# Designing a minibinder against YciE

The target was the ferritin-like metal-binding protein YciE from Natronoarchaeum.

Target sequence: MNDIETLEALFEHELATLYYVETELIDVLDEVTLEFRDDDLTEAFADHRDETREHARRLESVFRAVGASSRSERSSALDGVVADRQRVVEATDDPDLVDARSLAAGIEIEAIEVERYESLLRLAEELDYDDDVTEPLAENRDEDAAAKKALTAKADGSKLRKLLGKLR

Starting minibinder sequence: SEDDEDMTFDDAIARLKSQRDSTDSPKAKELFDEVIRVVEAAKAAGKDASPVNLQLIVLYARMNALLLS

Predicted starting complex, target first:
């Protein structure tokens, strides 16, 4: 890895980190989708997996727009979320707990991605990049924000109220 | 793993309070307060709760709070 001494180099580094996140997430979502017991969660994660493949393609177009080769830089934040989920999965046999923890992990990842796309868009503004850079990034951010909202809605108050009702 | 994963009423209440204290959202704080009150009332009434049900309550409370922040 070369030194990061310019805003352009920082942008490309952060772009590479997001590329890692999107490409690793495809693999994670492939596995998690097959594990869900809840059909609504299966559908939501499968839909987002398909969307995540397109996010990776859009990032490749952003690399081309800035004259760089697509590359991947490991994200400790993503690795940490995946590891935290896996620790729970290995510690329990309860499929409802696995579903809930996997849903929580999905929401956490989307929250990270939304903030990182926002940061990239601010850098692109400072660098005065054109819409061949900013439009794909904004599309990915908007889709991730919508995915976060949709996944969080699967954890809505009806499920929480049902769980609280079991304490009666 | 049963001992490490056997959430008690007190464990759940402590986690919910920690999550409440770490958010800046007044609506999220209100959600956590309501969940805490229900769990505390169940404890005081001597209700039986599975550790898994308590773990799910904590997780779903956190996820619902994200909608409010």
């Amino acid at each position: 890895m070369n030194d990061i001494e310019t805003l352009e180099a920082l942008f490309e580094h952060e772009l590479a980190t997001l590329y890692y996140v999107e490409t690793e997430l495809i693999d994670v979502l492939d596995e998690v989708t097959l594990e869900f017991r809840d059909d609504d969660l299966t559908e939501a994660f499968a839909d987002h997996r398909d969307e995540t493949r397109e996010h990776a393609r859009r990032l490749e177009s952003v690399f081309r727009a800035v004259g760089a080769s697509s590359r991947s830089e490991r994200s400790s934040a993503l690795d940490g979320v995946v590891a935290d989920r896996q620790r729970v999965v290995e510690a329990t046999d309860d499929p409802d707990l696995v579903d809930a923890r996997s849903l929580a992990a999905g929401i956490e990842i989307e929250a990270i991605e939304v903030e990182r796309y926002e940061s990239l868009l601010r850098l692109a503004e400072e660098l005065d990049y054109d819409d061949d850079v900013t439009e794909p990034l904004a599309e990915n951010r908007d889709e991730d924000a919508a995915a976060k909202k949709a996944l969080t809605a699967k954890a809505d108050g009806s499920k929480l109220r049902k769980l609280l009702g079991k304490l009666r | 793993s049963e001992d490490d994963e056997d959430m008690t009423f007190d464990d759940a209440i402590a986690r919910l309070k920690s999550q409440r204290d770490s958010t800046d959202s007044p609506k999220a704080k209100e959600l956590f307060d309501e969940v805490i009150r229900v769990v505390e009332a169940a404890k005081a009434a001597g209700k039986d709760a599975s550790p898994v049900n308590l773990q799910l309550i904590v997780l779903y409370a956190r996820m619902n709070a994200l909608l409010l922040s």

All structures and outcomes here were computed rather than measured, so real binding may differ.

## Helix 4 near the target's C-terminal leucines

Step 1 mutated the binder's isoleucine 57 to glutamine, and the variant was predicted to bind worse than the starting design. Ile57, in helix 4, had rested against the target's Leu163, Leu164 and Leu167. With glutamine, the binder could not be placed reliably. A polar amide probably suited this leucine surface poorly, since it offered no side-chain partners for hydrogen bonding.

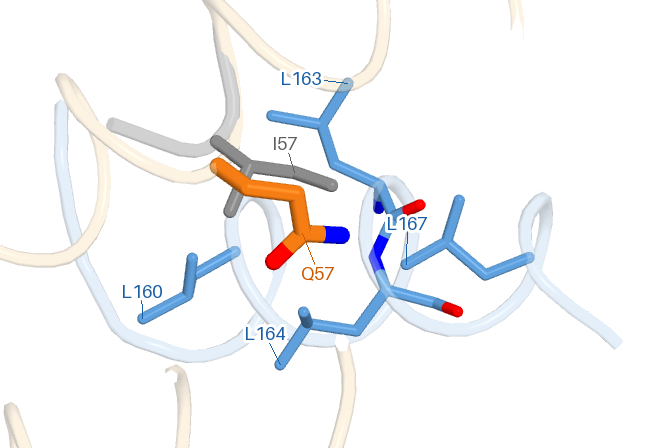
Isoleucine 57 to glutamine, overlaid on the earlier pose near target Leu160, Leu163, Leu164 and Leu167, with the old side chain gray, the new one orange and target residues blue. The close-ups each come from a single predicted structure, whose polar contacts are dashed; the text goes by what most predictions agree on, which may be fewer bonds.

Step 2, leucine 54 to tyrosine in the same helix, was predicted to be neutral and was not kept. Leu54 had only grazed target Leu167, and tyrosine found no consistent partner. Elsewhere, the binder's Met63 traded target Ala104 for Asp156, its Leu67 reached Ala153, and its Leu56 lost Leu97 and Leu163, all with little net effect.

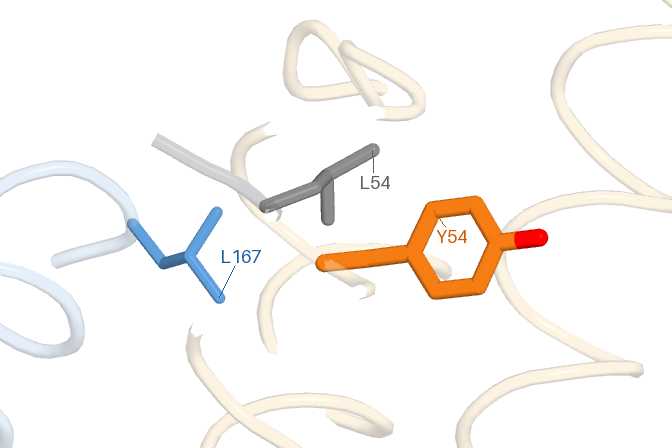
Leucine 54 to tyrosine, with target Leu167.

In step 3, changing the binder's alanine 61 to leucine was predicted to weaken binding. Alanine had sat at the fringe of target Leu160, and the leucine variant gave no dependable arrangement of the complex. There may have been too little room for a larger side chain, even a hydrophobic one.

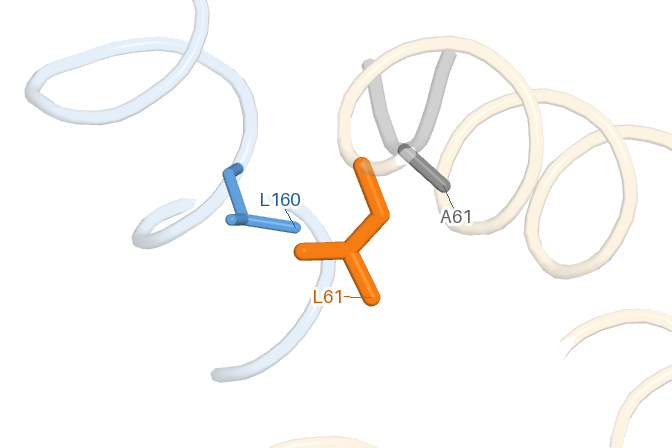
Alanine 61 to leucine, beside target Leu160.

Step 4 changed the binder's tyrosine 60 to valine, and the design ranked lower. The tyrosine had lain among the target's Ala100, Lys159, Leu160 and Leu163. With valine, the binding mode became uncertain, plausibly because a short, branched side chain could not span the surface that the ring had covered.

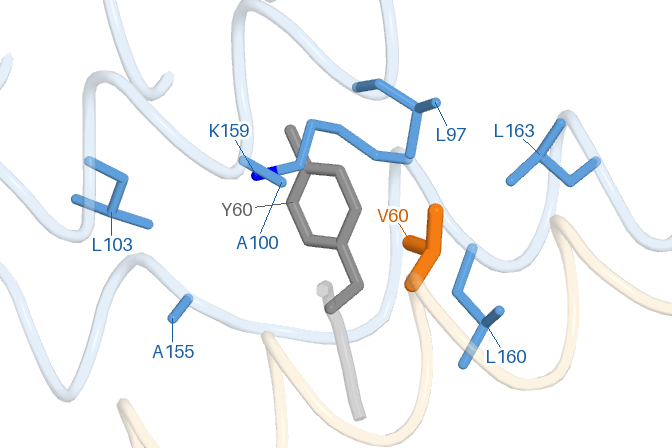
Tyrosine 60 to valine, among target residues including Ala100, Lys159, Leu160 and Leu163.

The mutation in step 5, alanine 61 to lysine, was predicted to be deleterious. The binder's slight contact with target Leu160 gave way to a complex that could not be modelled with confidence. Leucine and lysine differ in polarity but are both much larger than alanine, which pointed to size as the shared problem. The starting sequence remained the working design.

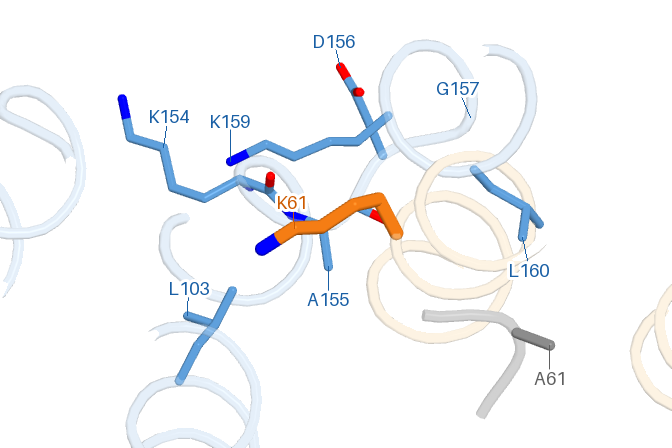
Alanine 61 to lysine, overlaid on the earlier pose near target Ala155, Asp156, Gly157, Lys159 and Leu160.

## Helix 4 opposite Glu108

Step 6 mutated the binder's arginine 62 to asparagine, and the result was predicted to bind far better. Arg62 had formed a salt bridge with target Glu108, whereas asparagine made no lasting contact. The binder's Lys47 also lost its hydrogen bond to the backbone of target Arg168. These losses do not explain the gain, though the salt bridge may have held the helix in a less favorable position. Asn62 was carried forward in the working design.

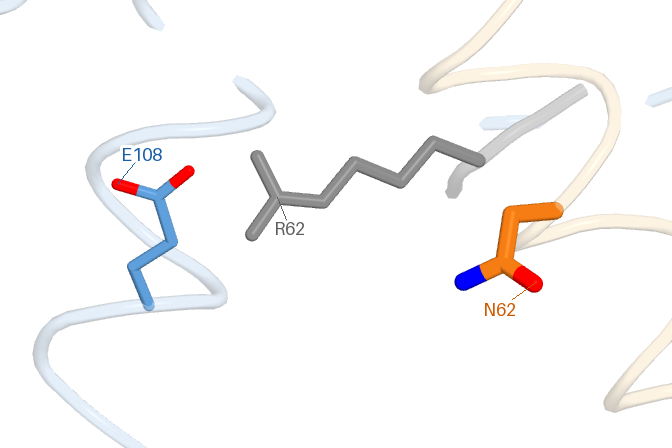
Arginine 62 to asparagine, with target Glu108.

## Helix 4 between Leu97 and Leu163

Step 7, leucine 56 to alanine, was predicted to weaken binding greatly. In the working design, the binder's Leu56 nestled against the target's Leu97, Ala100, Arg101 and Leu163, linking two target helices. The alanine variant had no trustworthy placement. Its methyl group was probably too small to fill that space.

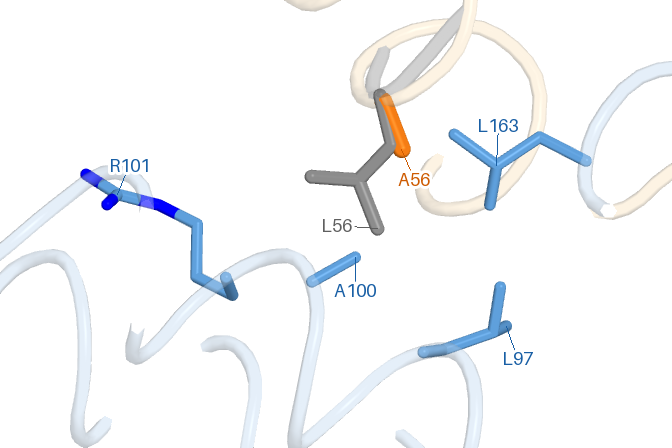
Leucine 56 to alanine, overlaid on the earlier pose with target Leu97, Ala100, Arg101 and Leu163.

With the binder's tyrosine 60 changed to lysine in step 8, the design ranked far lower. Tyr60 had by then been contacting target Ala100, Ala155, Lys159, Leu160 and Leu163, and was hydrogen bonded to the Ala100 backbone. Lysine left the docking unresolved. It had length but no flat face, and its charge was likely unwelcome in a mostly nonpolar pocket beside target Lys159.

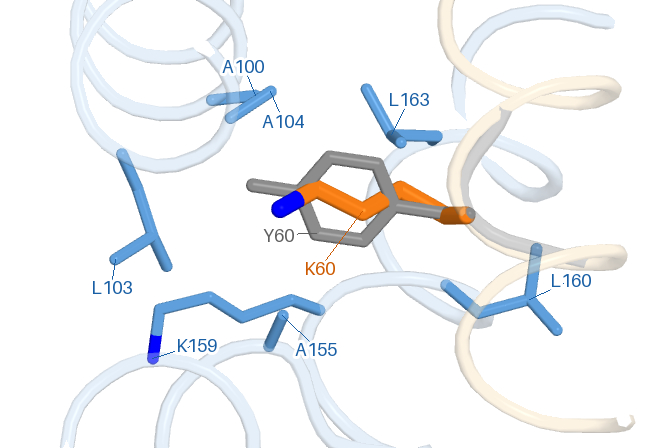
Tyrosine 60 to lysine, overlaid on the earlier pose near target Ala100, Ala155, Lys159, Leu160 and Leu163.

Step 9 took the binder's leucine 56 to tryptophan, which was predicted to be strongly deleterious. The binder shifted, and tryptophan kept target Leu163 but met Asp40 in place of Leu97, Ala100 and Arg101. The binder's Val52 and Asn53 lost contacts, while its Phe9 reached target Leu167, its Leu59 reached Asp38, and its Tyr60 hydrogen bonded to Asp40. Taken with the alanine result, this suggested a space fitted to a medium-sized side chain.

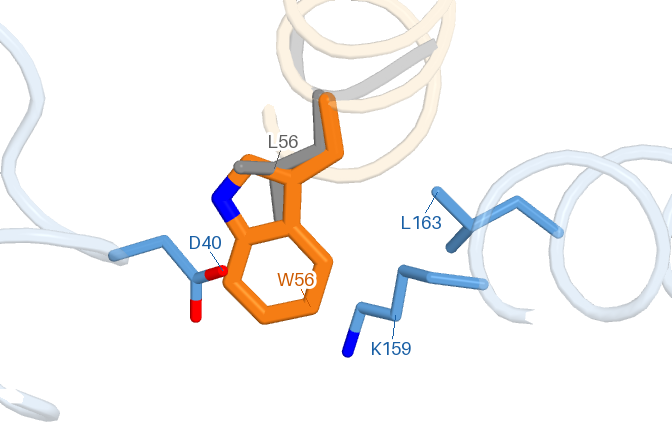
Leucine 56 to tryptophan, with the old binder overlaid on the new pose near target Asp40, Lys159 and Leu163.

In step 10, the binder's valine 52 became arginine, and the variant was predicted to bind much worse. Valine had leaned on target Leu97, and with arginine no credible complex emerged. A long, charged side chain probably fitted badly on this hydrophobic spot, and the target's nearby Arg87 and Arg101 may have repelled it.

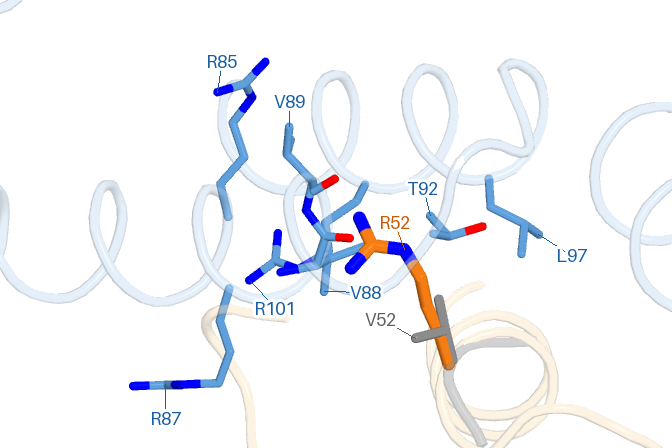
Valine 52 to arginine, overlaid on the earlier pose near target Arg85, Arg87, Val88, Leu97 and Arg101.

Step 11, tyrosine 60 to glutamine, ranked far below the working design. The binder lost the ring that had lain between target Ala100 and Leu160, and its position became uncertain. Glutamine can form hydrogen bonds and carries no charge, but apparently neither property made up for the missing nonpolar surface.

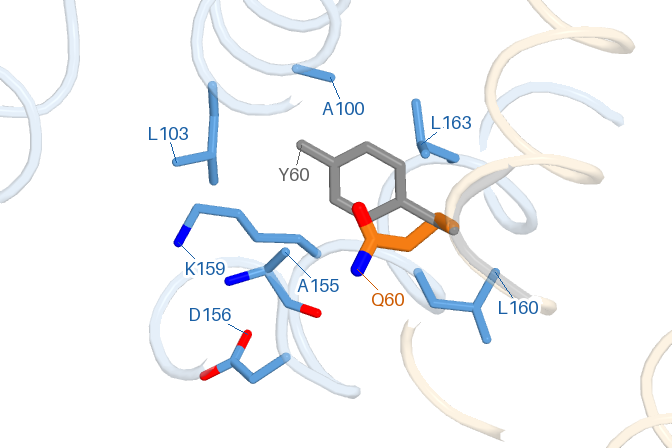
Tyrosine 60 to glutamine, overlaid on the earlier pose near target Ala100, Ala155, Lys159, Leu160 and Leu163.

## The loop and helix 4 along the target's C-terminal region

Step 12 changed lysine 47 to aspartate in a binder loop and was predicted to leave binding about the same. Both side chains only brushed target Leu167 and Arg168, although the binder's Asn53 lost touch with target Lys166. The position seemed too peripheral for a charge reversal to matter, and Lys47 stayed.

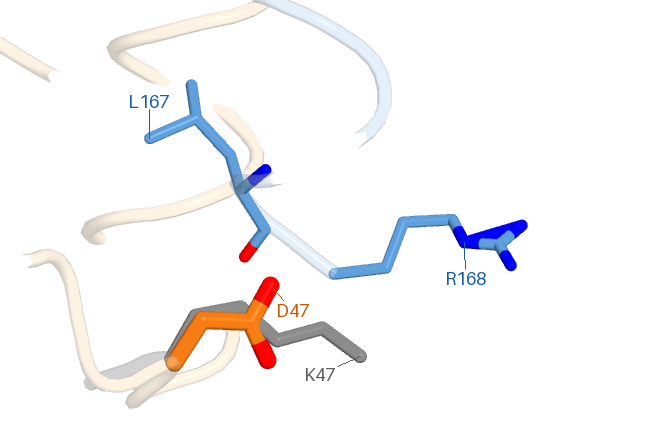
Lysine 47 to aspartate, near target Leu167 and Arg168.

Mutating the binder's tyrosine 60 to phenylalanine in step 13 was predicted to be neutral. Phenylalanine gave up the hydrogen bond to the target's Ala100 backbone, but kept the contacts with Ala100, Ala155, Lys159, Leu160 and Leu163 and added Leu103. This suggested that the ring mattered more than the hydroxyl. The working design retained tyrosine.

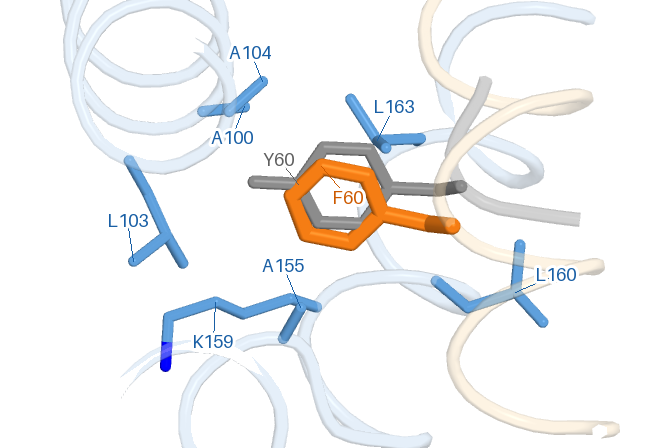
Tyrosine 60 to phenylalanine, among target Ala100, Leu103, Ala155, Lys159, Leu160 and Leu163.

Step 14, asparagine 53 to leucine, was predicted to strengthen binding. The binder's Asn53 had touched target Leu97 and Lys166 and hydrogen bonded to the Leu163 backbone. Leucine lost that bond but fitted against Leu97, Leu163, Lys166 and Leu167, and the binder's Phe9 also gained contact with Leu167. Extending the hydrophobic face of helix 4 was evidently worth more than the polar interaction. Leu53 joined Asn62 in the working design.

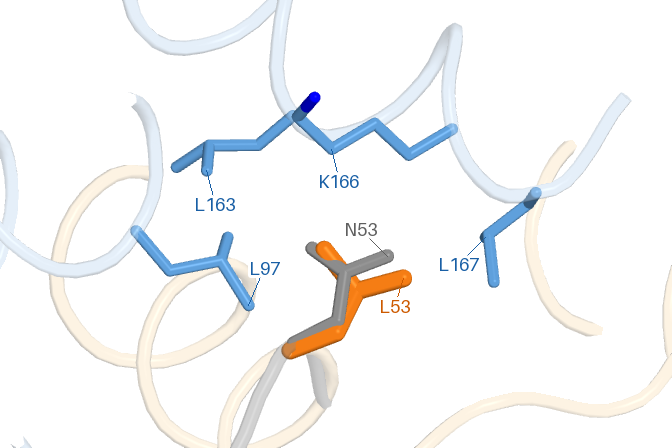
Asparagine 53 to leucine, with target Leu97, Leu163, Lys166 and Leu167.

## Helix 3 and the binder's N terminus

In step 15, leucine 31 to asparagine in the binder's helix 3 ranked about level with the working design and was not adopted. Each residue made only glancing contact with target Leu160, so there was probably little hydrophobic burial to lose.

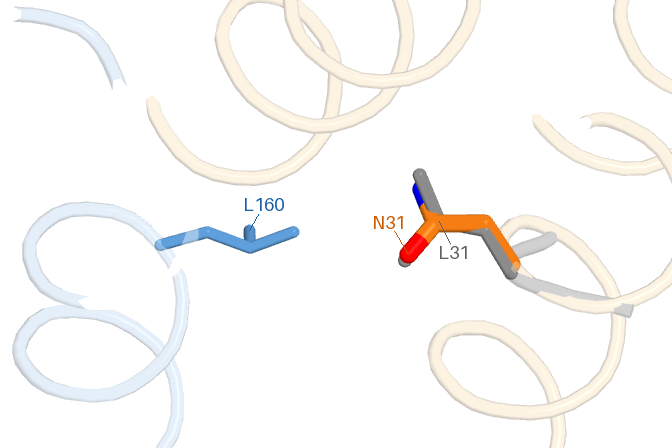
Leucine 31 to asparagine, near target Leu160.

Step 16 changed leucine 31 to phenylalanine, with no appreciable change in predicted binding. The ring made fuller contact with target Leu160, but the binder's Val35 came away from target Leu164, and the two effects may have cancelled. Position 31 had tolerated both a polar and an aromatic residue, and leucine was left in place.

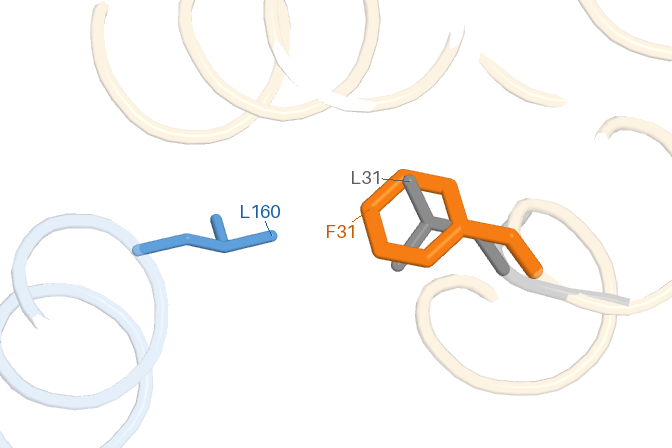
Leucine 31 to phenylalanine, beside target Leu160.

Serine 1 to aspartate, in step 17, was predicted to be neutral and was not carried forward. Neither residue engaged the target consistently from the binder's N terminus. The salt bridge between the binder's Glu5 and target Arg87 disappeared, which suggested that it contributed little.

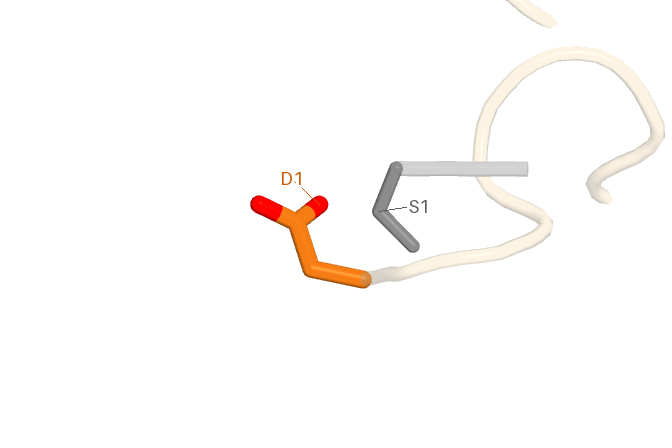
Serine 1 to aspartate, with the old binder overlaid on the new pose and no target residue close enough to draw.

## Helix 4 around Leu160 and Leu163

Step 18 mutated the binder's tyrosine 60 to isoleucine, and the design was predicted to bind far worse. Isoleucine still met target Ala100, Leu160 and Leu163, but lost Ala155, Lys159 and the backbone hydrogen bond. The binder's Leu59 and Met63 reached target Ala104 and its Ala61 reached Leu160, while its Val52 left Leu97 and its Leu56 left Leu163. Hydrophobicity alone seemed insufficient, as only phenylalanine had matched tyrosine here.

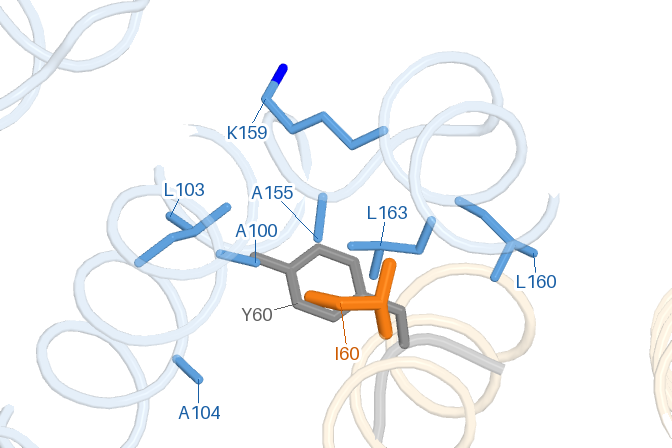
Tyrosine 60 to isoleucine, among target Ala100, Ala104, Ala155, Lys159, Leu160 and Leu163.

In step 19, isoleucine 57 to valine ranked about the same, so Ile57 stayed. Valine held on to target Leu163 and Leu164 but not Leu167. The binder's Phe9 also lost Leu167, and its Val38 gained target Arg168. Set beside the glutamine result, this implied that nonpolar character mattered more here than exact length.

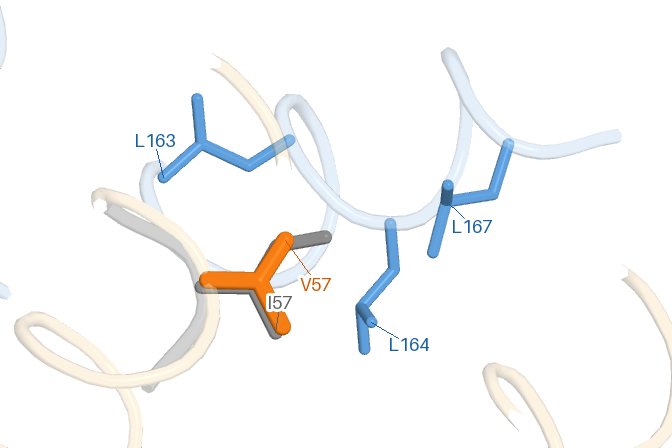
Isoleucine 57 to valine, with target Leu163, Leu164 and Leu167.

## The assembled complex

The best design carried two mutations, arginine 62 to asparagine and asparagine 53 to leucine. It was predicted to bind far better than the starting design, and its interface was modelled with confidence.

Final sequence: SEDDEDMTFDDAIARLKSQRDSTDSPKAKELFDEVIRVVEAAKAAGKDASPVLLQLIVLYANMNALLLS

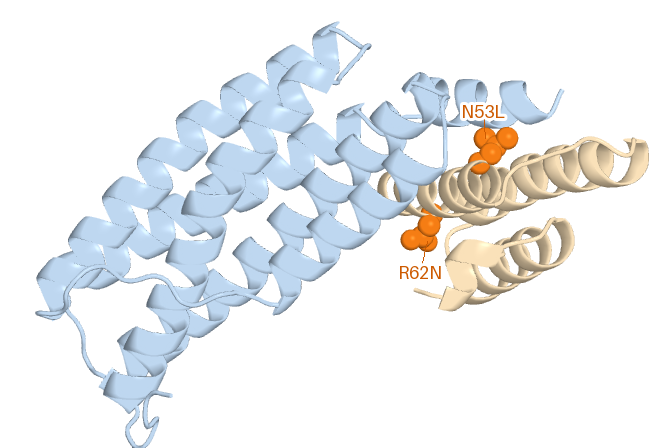
The whole final complex, with the target pale blue, the binder pale orange and the side chains that differ from the start shown as orange spheres.

## What the target wants from a binder

The predictions favored a hydrophobic helix face laid across the target's Leu97, Ala100, Leu160, Leu163, Leu164 and Leu167, with binder positions 52, 53, 56, 57 and 60 carrying the interface. They favored an aromatic ring at 60, either tyrosine or phenylalanine, and leucine at 56, where both alanine and tryptophan ranked far lower. Leucine outranked asparagine at 53, isoleucine or valine served at 57, and valine was much preferred to arginine at 52.

Around this core, the binder's Phe9, Val35, Val38 and Ala42 covered target Leu164 and Leu167, and its Asn64 hydrogen bonded to the backbone of target Ala155, Asp156 and Gly157. Met63 and Leu67 of the binder met target Ala155 and Thr152, respectively. None of these binder positions was mutated, so their preferences remained unknown. The mutations tried at 1, 31, 47 and 54 made little predicted difference.

The predictions argued against polar or charged side chains in the core, nonaromatic ones at 60, and anything bulky in place of Ala61. At 62, they strongly favored asparagine over arginine despite the lost salt bridge to target Glu108, so a polar contact in a model of this complex should not be assumed to help.